Redesigning an antibody Fv against methylmalonyl-CoA epimerase from Thermaceae

The target was methylmalonyl-CoA epimerase from Thermaceae, possibly one domain of the full protein, and the binder was an antibody Fv made of a heavy and a light chain. Every structure and every outcome below was computed, not measured, and would need experiments to confirm it. Residues are numbered sequentially along each chain as shown.

Target sequence: MRLHHVGIAVEDLEEAKARYLLLGFSPLAEGEVAAQGVRVAMLRGEGETLLELLAPLGPDTPVGRFLERRGPGLHHLAFATGQIEEDLARLKAEGAKLIDEVPRPGFGGHRVAFLHPAFGLGVLWELVEA
Starting design: VH: QVQLVQSGAEVKKPGSSVKVSCKASGGTSSTIDMSWVRQAPGQGLEWMGSIDTEYDARNYAQKFQGRVTITADESTSTAYMELSSLRSEDTAVYYCARNYELRKDHWGQGTLVTVSS VL: DIQMTQSPSSVSASVGDRVTITCRASQGIANVLNWYQQKPGKAPKLLIYAASSLQSGVPSRFSGSGSGTDFTLTISSLQPEDFATYYCQQQVFLDTFGQGTKVEIK

In its modelled pose, the starting design straddled a loop and the helices beside it. The heavy chain supplied most of the charged and polar contacts. Its T31 hydrogen-bonded to the target's R69 and packed against it, E54 formed a salt bridge with the same arginine, and E74 in the framework paired with the target's R65. D52 hydrogen-bonded to the target's H116. Y55 lay against the target's I99, H116, P117 and L124, with A57 also on I99. N59 packed on the target's K97 and used its side chain to hydrogen-bond to the backbone of L98.

The tip of the heavy chain's third loop placed L102 on the target's A118 and L121. From the light chain, V92 reached the target's L121, F93 its F119, and L94 made a backbone-to-backbone hydrogen bond with G95 while packing on G95 and K97. This was the first parent sequence. Each design below was compared with the parent sequence of its moment, which changed only when a design was predicted to be better.

The first design joined two edits, heavy N59K + light L94Q. N59 touched the target's K97 and the backbone of L98; L94 sat close by on G95 and K97. The pair was predicted to be severely damaging, and the parent sequence stood. The model no longer placed the antibody with any confidence, so there were no new contacts to read. A lysine at 59 would probably have met the like charge of the target's K97, but the two edits were never separated here.

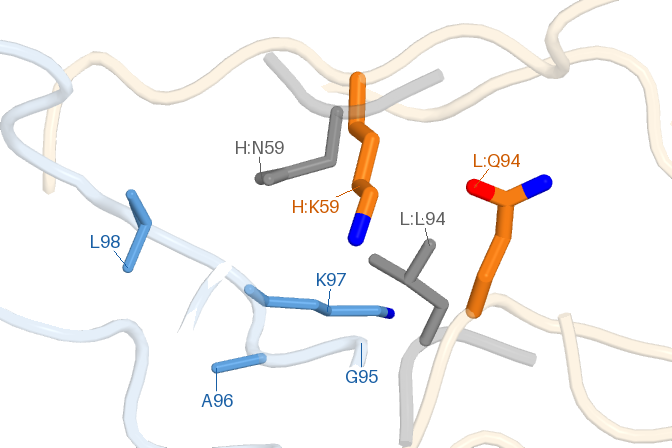
Heavy N59K and light L94Q, with the target's G95, A96, K97 and L98; old side chains are gray, new ones orange and target residues blue. In every panel, a dashed line is a polar contact in that particular model; the discussion ignores those that don't recur across predictions.

The edit A57I, in the second heavy-chain loop, put a bulky branched side chain where a small alanine had rested on the target's I99. It too was predicted to be severely damaging and was dropped. Again no trustworthy placement emerged. The likely reason is size: there may have been no room for the larger group.

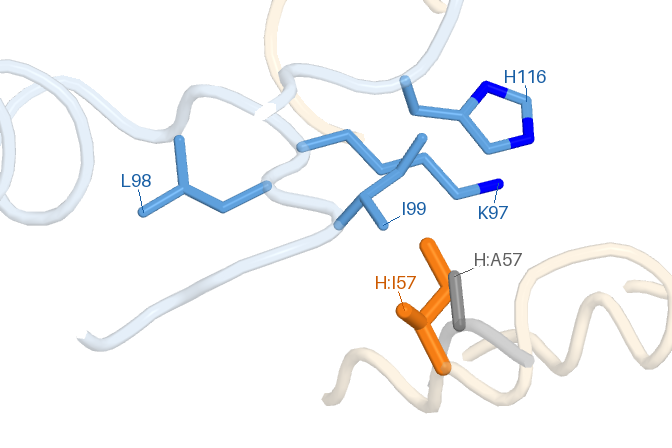
Heavy A57I, with the target's K97, L98, I99 and H116.

Light A30M lengthened a residue in the first light-chain loop that had made no lasting contact with the target. The edit was predicted to be tolerated, with no real change, so the parent sequence was kept. M30 did pack on the target's L121, but one more greasy contact there apparently added little.

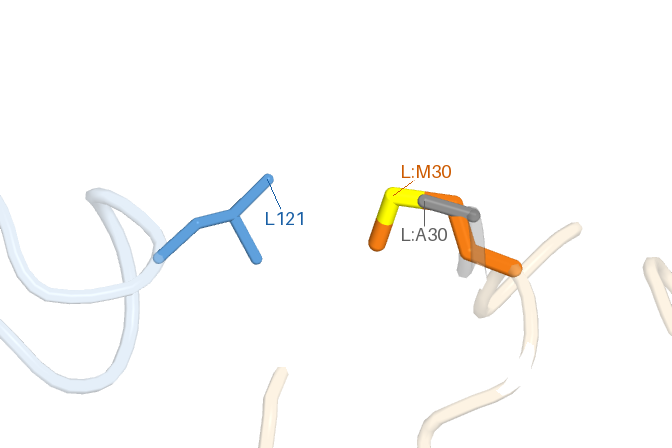
Light A30M, with the target's L121.

Heavy T31S removed a methyl group from a residue that both hydrogen-bonded to and packed on the target's R69. The model rated the design level with the parent sequence, which stayed in place. S31 kept the hydrogen bond and lost the packing, which suggests that the hydroxyl was enough.

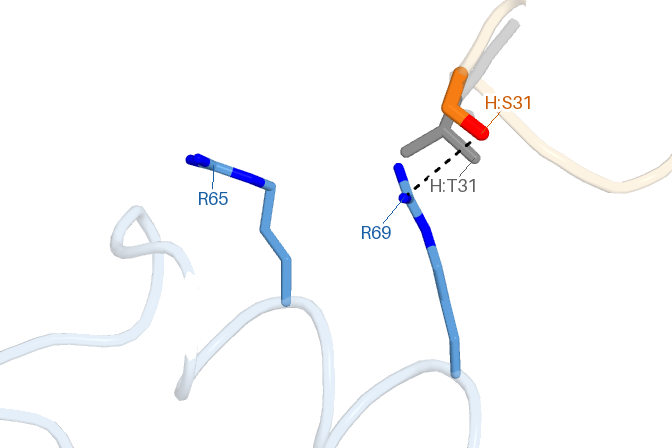
Heavy T31S, with the target's R65 and R69.

Light L94A trimmed the leucine that packed on the target's G95 and K97 and shared a backbone hydrogen bond with G95. This edit was predicted to be tolerated but no improvement, and it was not carried forward. The backbone bond survived without the packing. Nearby, the light chain's Q91 gained a backbone hydrogen bond to the target's K97, F93 packed on G95, and D95 formed a salt bridge with K97. Those gains may have offset the lost leucine contacts.

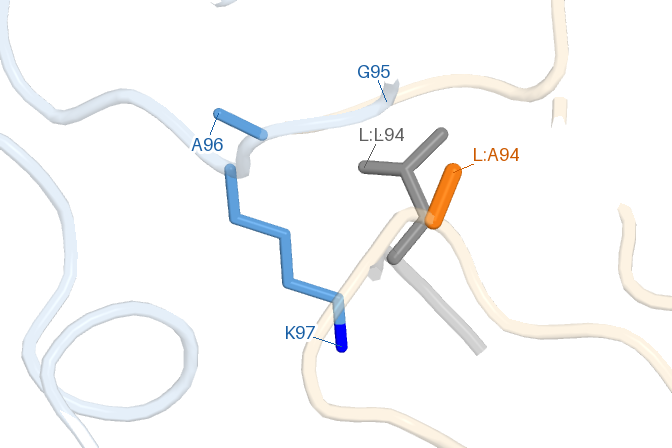
Light L94A, with the target's G95, A96 and K97.

Heavy N59T returned to the position that packed on the target's K97 and bonded to the backbone of L98, this time with a smaller, uncharged side chain. It was predicted to be tolerated, about even with the parent sequence, which remained. T59 still packed on K97 but lost the hydrogen bond to L98. Heavy E54 now also packed on the target's R69, while light L94 let go of K97. A neutral residue of modest size seems acceptable here.

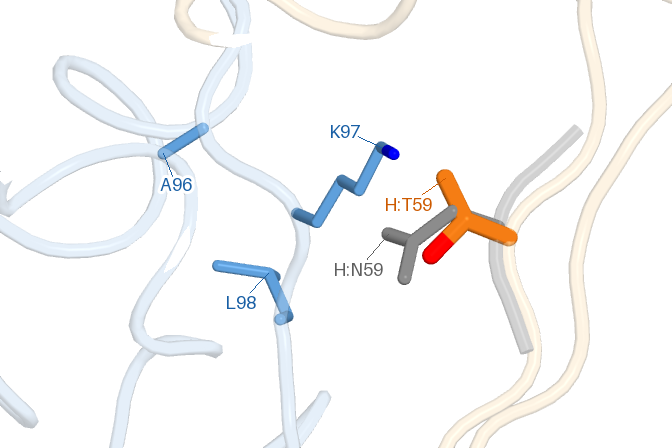
Heavy N59T, with the target's A96, K97 and L98.

Heavy S29V changed a first-loop serine that only grazed the target's R69. Its predicted effect was neutral, and the edit was set aside. V29 packed on R69, yet the extra contact brought no clear benefit, perhaps because a hydrophobic side chain offers a charged arginine little.

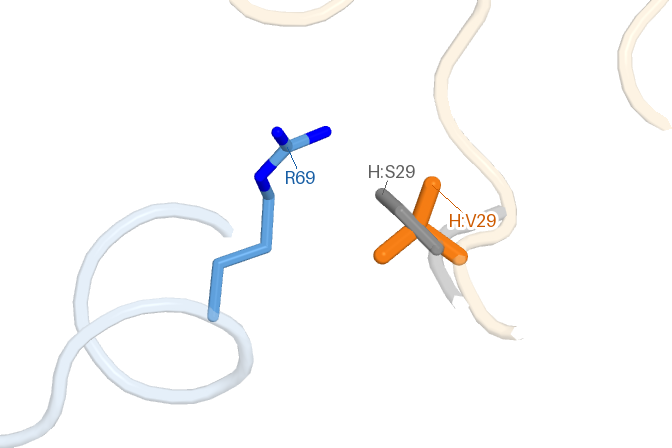
Heavy S29V, with the target's R69.

Heavy S29Q tested the same serine, with its glancing touch on the target's R69, using a longer polar side chain. This was also predicted to be tolerated without gain, and the parent sequence held. Q29 packed on R69 just as the valine had. Since neither a greasy nor a polar residue helped, the position probably lies at the margin of the interface.

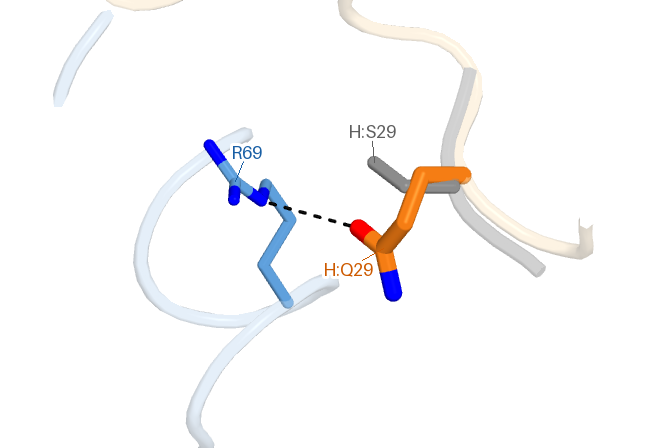
Heavy S29Q, with the target's R69.

Heavy D56S removed a negative charge from a residue that came only briefly near the target's I99. The design was predicted to be no better and no worse, so the edit was not kept. S56 had the same passing contact, which fits a side chain that contributes little to binding in the model.

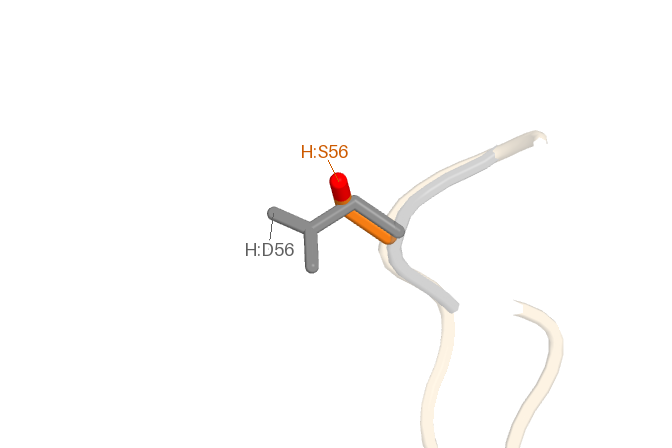
Heavy D56S; no target residue is close enough to be drawn.

The next design paired light V92I + light L94A. V92 packed on the target's L121, and L94 on G95 and K97. Together they were predicted to be tolerated, roughly matching the parent sequence, which was retained. I92 reached both F119 and L121 of the target. A94 kept its backbone bond to G95, and the light chain's Q91, F93 and D95 gained the same contacts to K97, G95 and K97 seen with L94A alone. The wider reach of isoleucine did not yield a clear gain in this pairing.

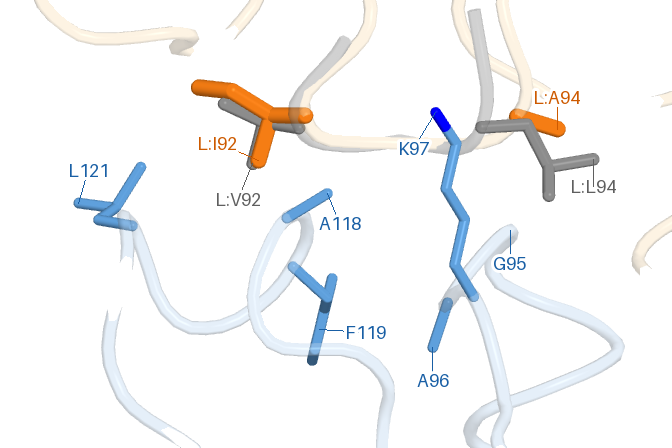
Light V92I and light L94A, with the target's G95, A96, K97, A118, F119 and L121.

Light V92L then changed that valine, still packed on the target's L121, to leucine, leaving L94 in place. The edit was predicted to be clearly advantageous, and this design became the new parent sequence. L92 packed on both F119 and L121 of the target. The same three neighboring contacts appeared: Q91's backbone bond to K97, F93 on G95, and D95's salt bridge with K97. Leucine's extra length probably suited this greasy patch, although the contacts alone don't show why it outdid the isoleucine pairing.

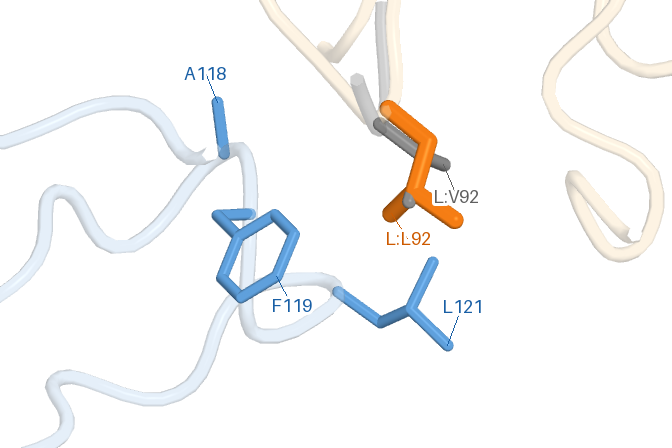
Light V92L, with the target's A118, F119 and L121.

Light F93Y added a hydroxyl to a ring that, in the new parent sequence, packed on the target's E94, G95 and F119. This was predicted to be a clear advantage as well, and Y93 was carried forward. The tyrosine stayed on G95 and F119 but left E94, and light L94 no longer packed on K97. Keeping an aromatic ring against F119 makes sense, but the listed contacts do not explain the improvement.

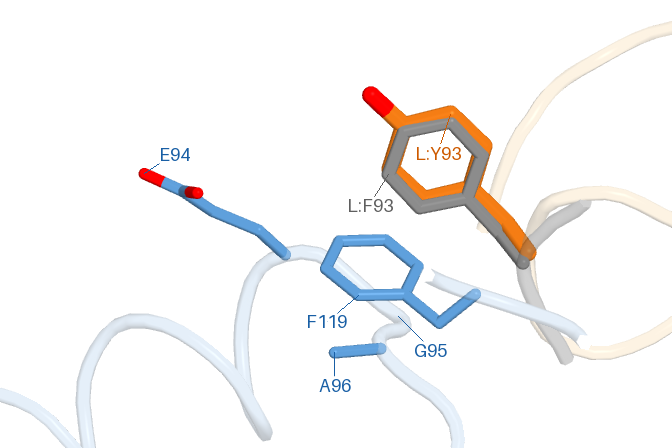
Light F93Y, with the target's E94, G95, A96 and F119.

Heavy L102I + light D95R came next. In the parent sequence, L102 packed on the target's A118, and D95 held a salt bridge with K97. The pair was predicted to be severely damaging and was rejected. No dependable pose remained. Reversing the charge at 95 would be expected to set arginine against the target's K97, but the share owed to each edit is unknown.

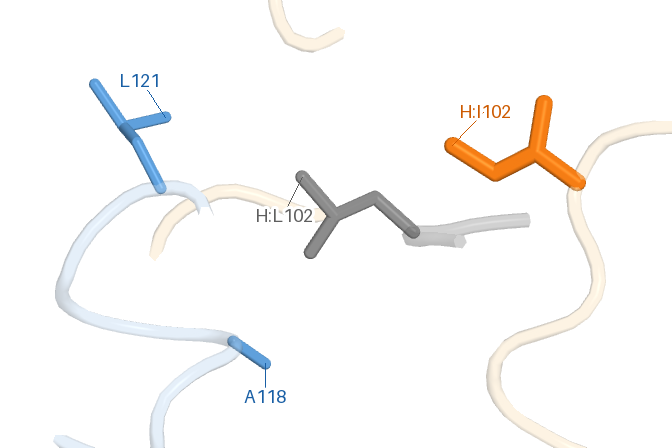
Heavy L102I laid onto the earlier design's pose, with the target's A118 and L121.

Heavy Y55E + light L94T replaced a tyrosine packed on the target's I99, P117 and L124, and a leucine that packed on G95 and shared a backbone bond with it. The design was predicted to be severely damaging, so the parent sequence stayed. E55 still touched I99 and P117 and gained H116, but lost L124; T94 kept only the backbone bond. Losing the aromatic ring at 55 may have hurt most, though the two edits were not tested apart.

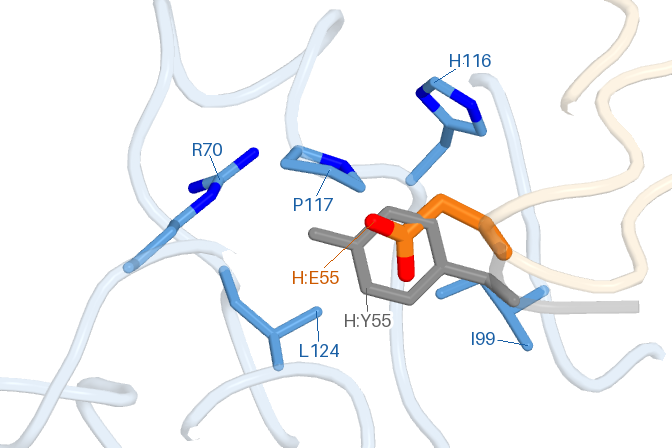
Heavy Y55E, with the target's R70, I99, H116, P117 and L124.

Heavy L102D + heavy K104Y altered the third heavy-chain loop. L102 packed on the target's A118, while K104 had no steady contact. The pair was predicted to be clearly advantageous, and both edits entered the new parent sequence. Yet D102 merely brushed A118, and Y104 still touched nothing consistently. The contacts therefore do not explain the gain, and neither edit can be given the credit.

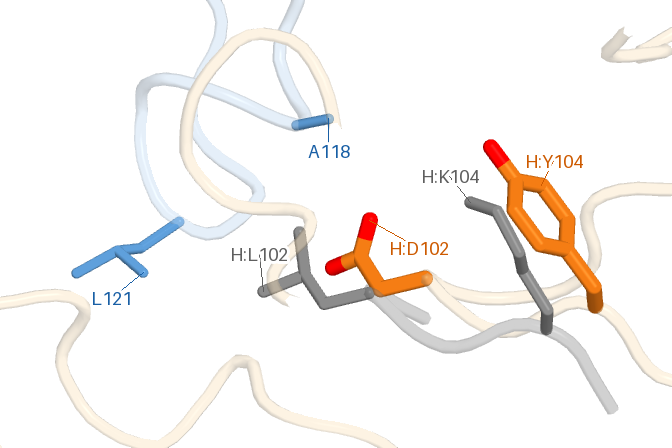
Heavy L102D and heavy K104Y, with the target's A118 and L121.

Heavy R58V swapped a long, positively charged side chain, lightly touching the target's L98 and E101, for a short neutral one. The edit was predicted to be tolerated, with no meaningful shift, and was not adopted. V58 kept only a faint touch on E101, consistent with a position that matters little.

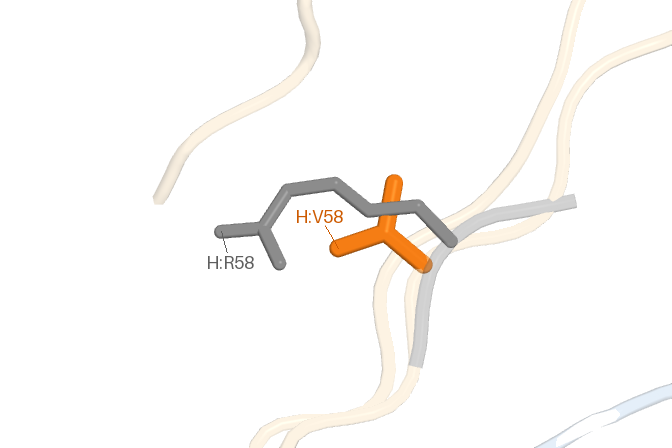
Heavy R58V; no target residue is close enough to be drawn.

Light L92A cut back the leucine that packed on the target's F119 and L121. It was predicted to be plainly damaging, and L92 was kept. A92 only skimmed F119, and although heavy Y55 gained packing on H116, that did not make up the difference. The small side chain probably left the greasy patch poorly covered.

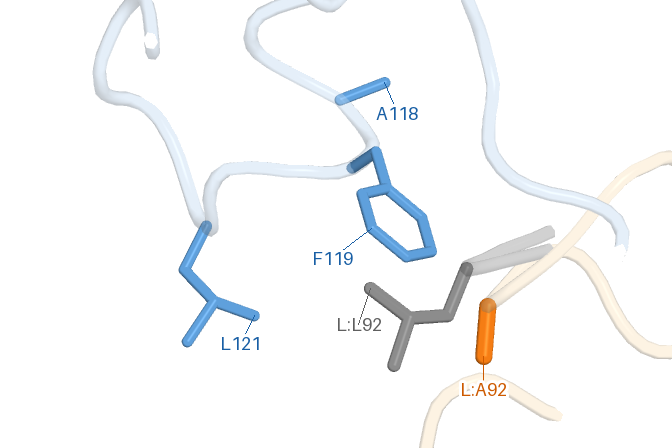
Light L92A, with the target's A118, F119 and L121.

The best design overall was therefore the one carrying light V92L + light F93Y + heavy L102D + heavy K104Y, predicted to be far better than the starting design, with a confidently modelled interface.

Best design: VH: QVQLVQSGAEVKKPGSSVKVSCKASGGTSSTIDMSWVRQAPGQGLEWMGSIDTEYDARNYAQKFQGRVTITADESTSTAYMELSSLRSEDTAVYYCARNYEDRYDHWGQGTLVTVSS VL: DIQMTQSPSSVSASVGDRVTITCRASQGIANVLNWYQQKPGKAPKLLIYAASSLQSGVPSRFSGSGSGTDFTLTISSLQPEDFATYYCQQQLYLDTFGQGTKVEIK

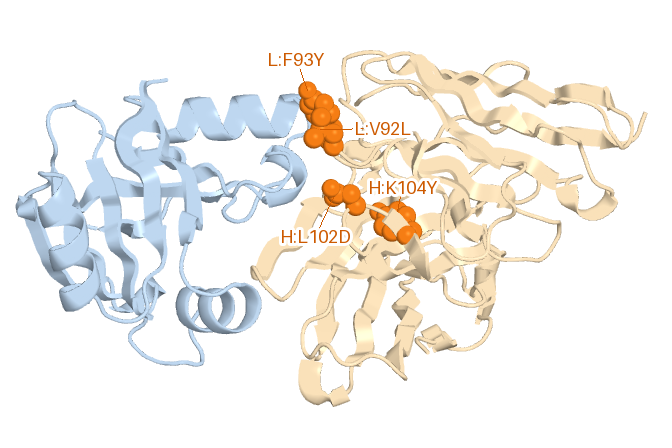
The whole final complex, target pale blue and binder pale orange, with the side chains that differ from the start as orange spheres.

What the predictions favor for this target is a light-chain third loop that covers F119 and L121 while holding the neighboring G95 to K97 loop. Position 92 wants a leucine: alanine was too small, and valine and isoleucine did less well, the latter seen only beside L94A. Position 93 wants an aromatic side chain, with tyrosine preferred to phenylalanine. At 94 the backbone bond to G95 persisted with alanine, so the leucine side chain seems dispensable. An acidic residue at 95 suits K97; arginine there is best avoided, though it was tested only alongside L102I.

On the heavy chain, position 57 should stay small beside I99. Position 59 accepts asparagine or threonine near K97, while lysine looks risky, with the doubt that it came with L94Q. An aromatic residue at 55 appears worth keeping over I99 and P117, although its replacement was also part of a pair. D52 and E54, facing H116 and R69, fit their partners chemically but were never varied. Position 102 does not seem to need a greasy side chain, since aspartate did well together with K104Y. Positions 29, 56 and 58 tolerated change and offer little leverage. The broader lesson is that added contacts alone did not reliably bring a predicted gain; size and charge had to suit the spot.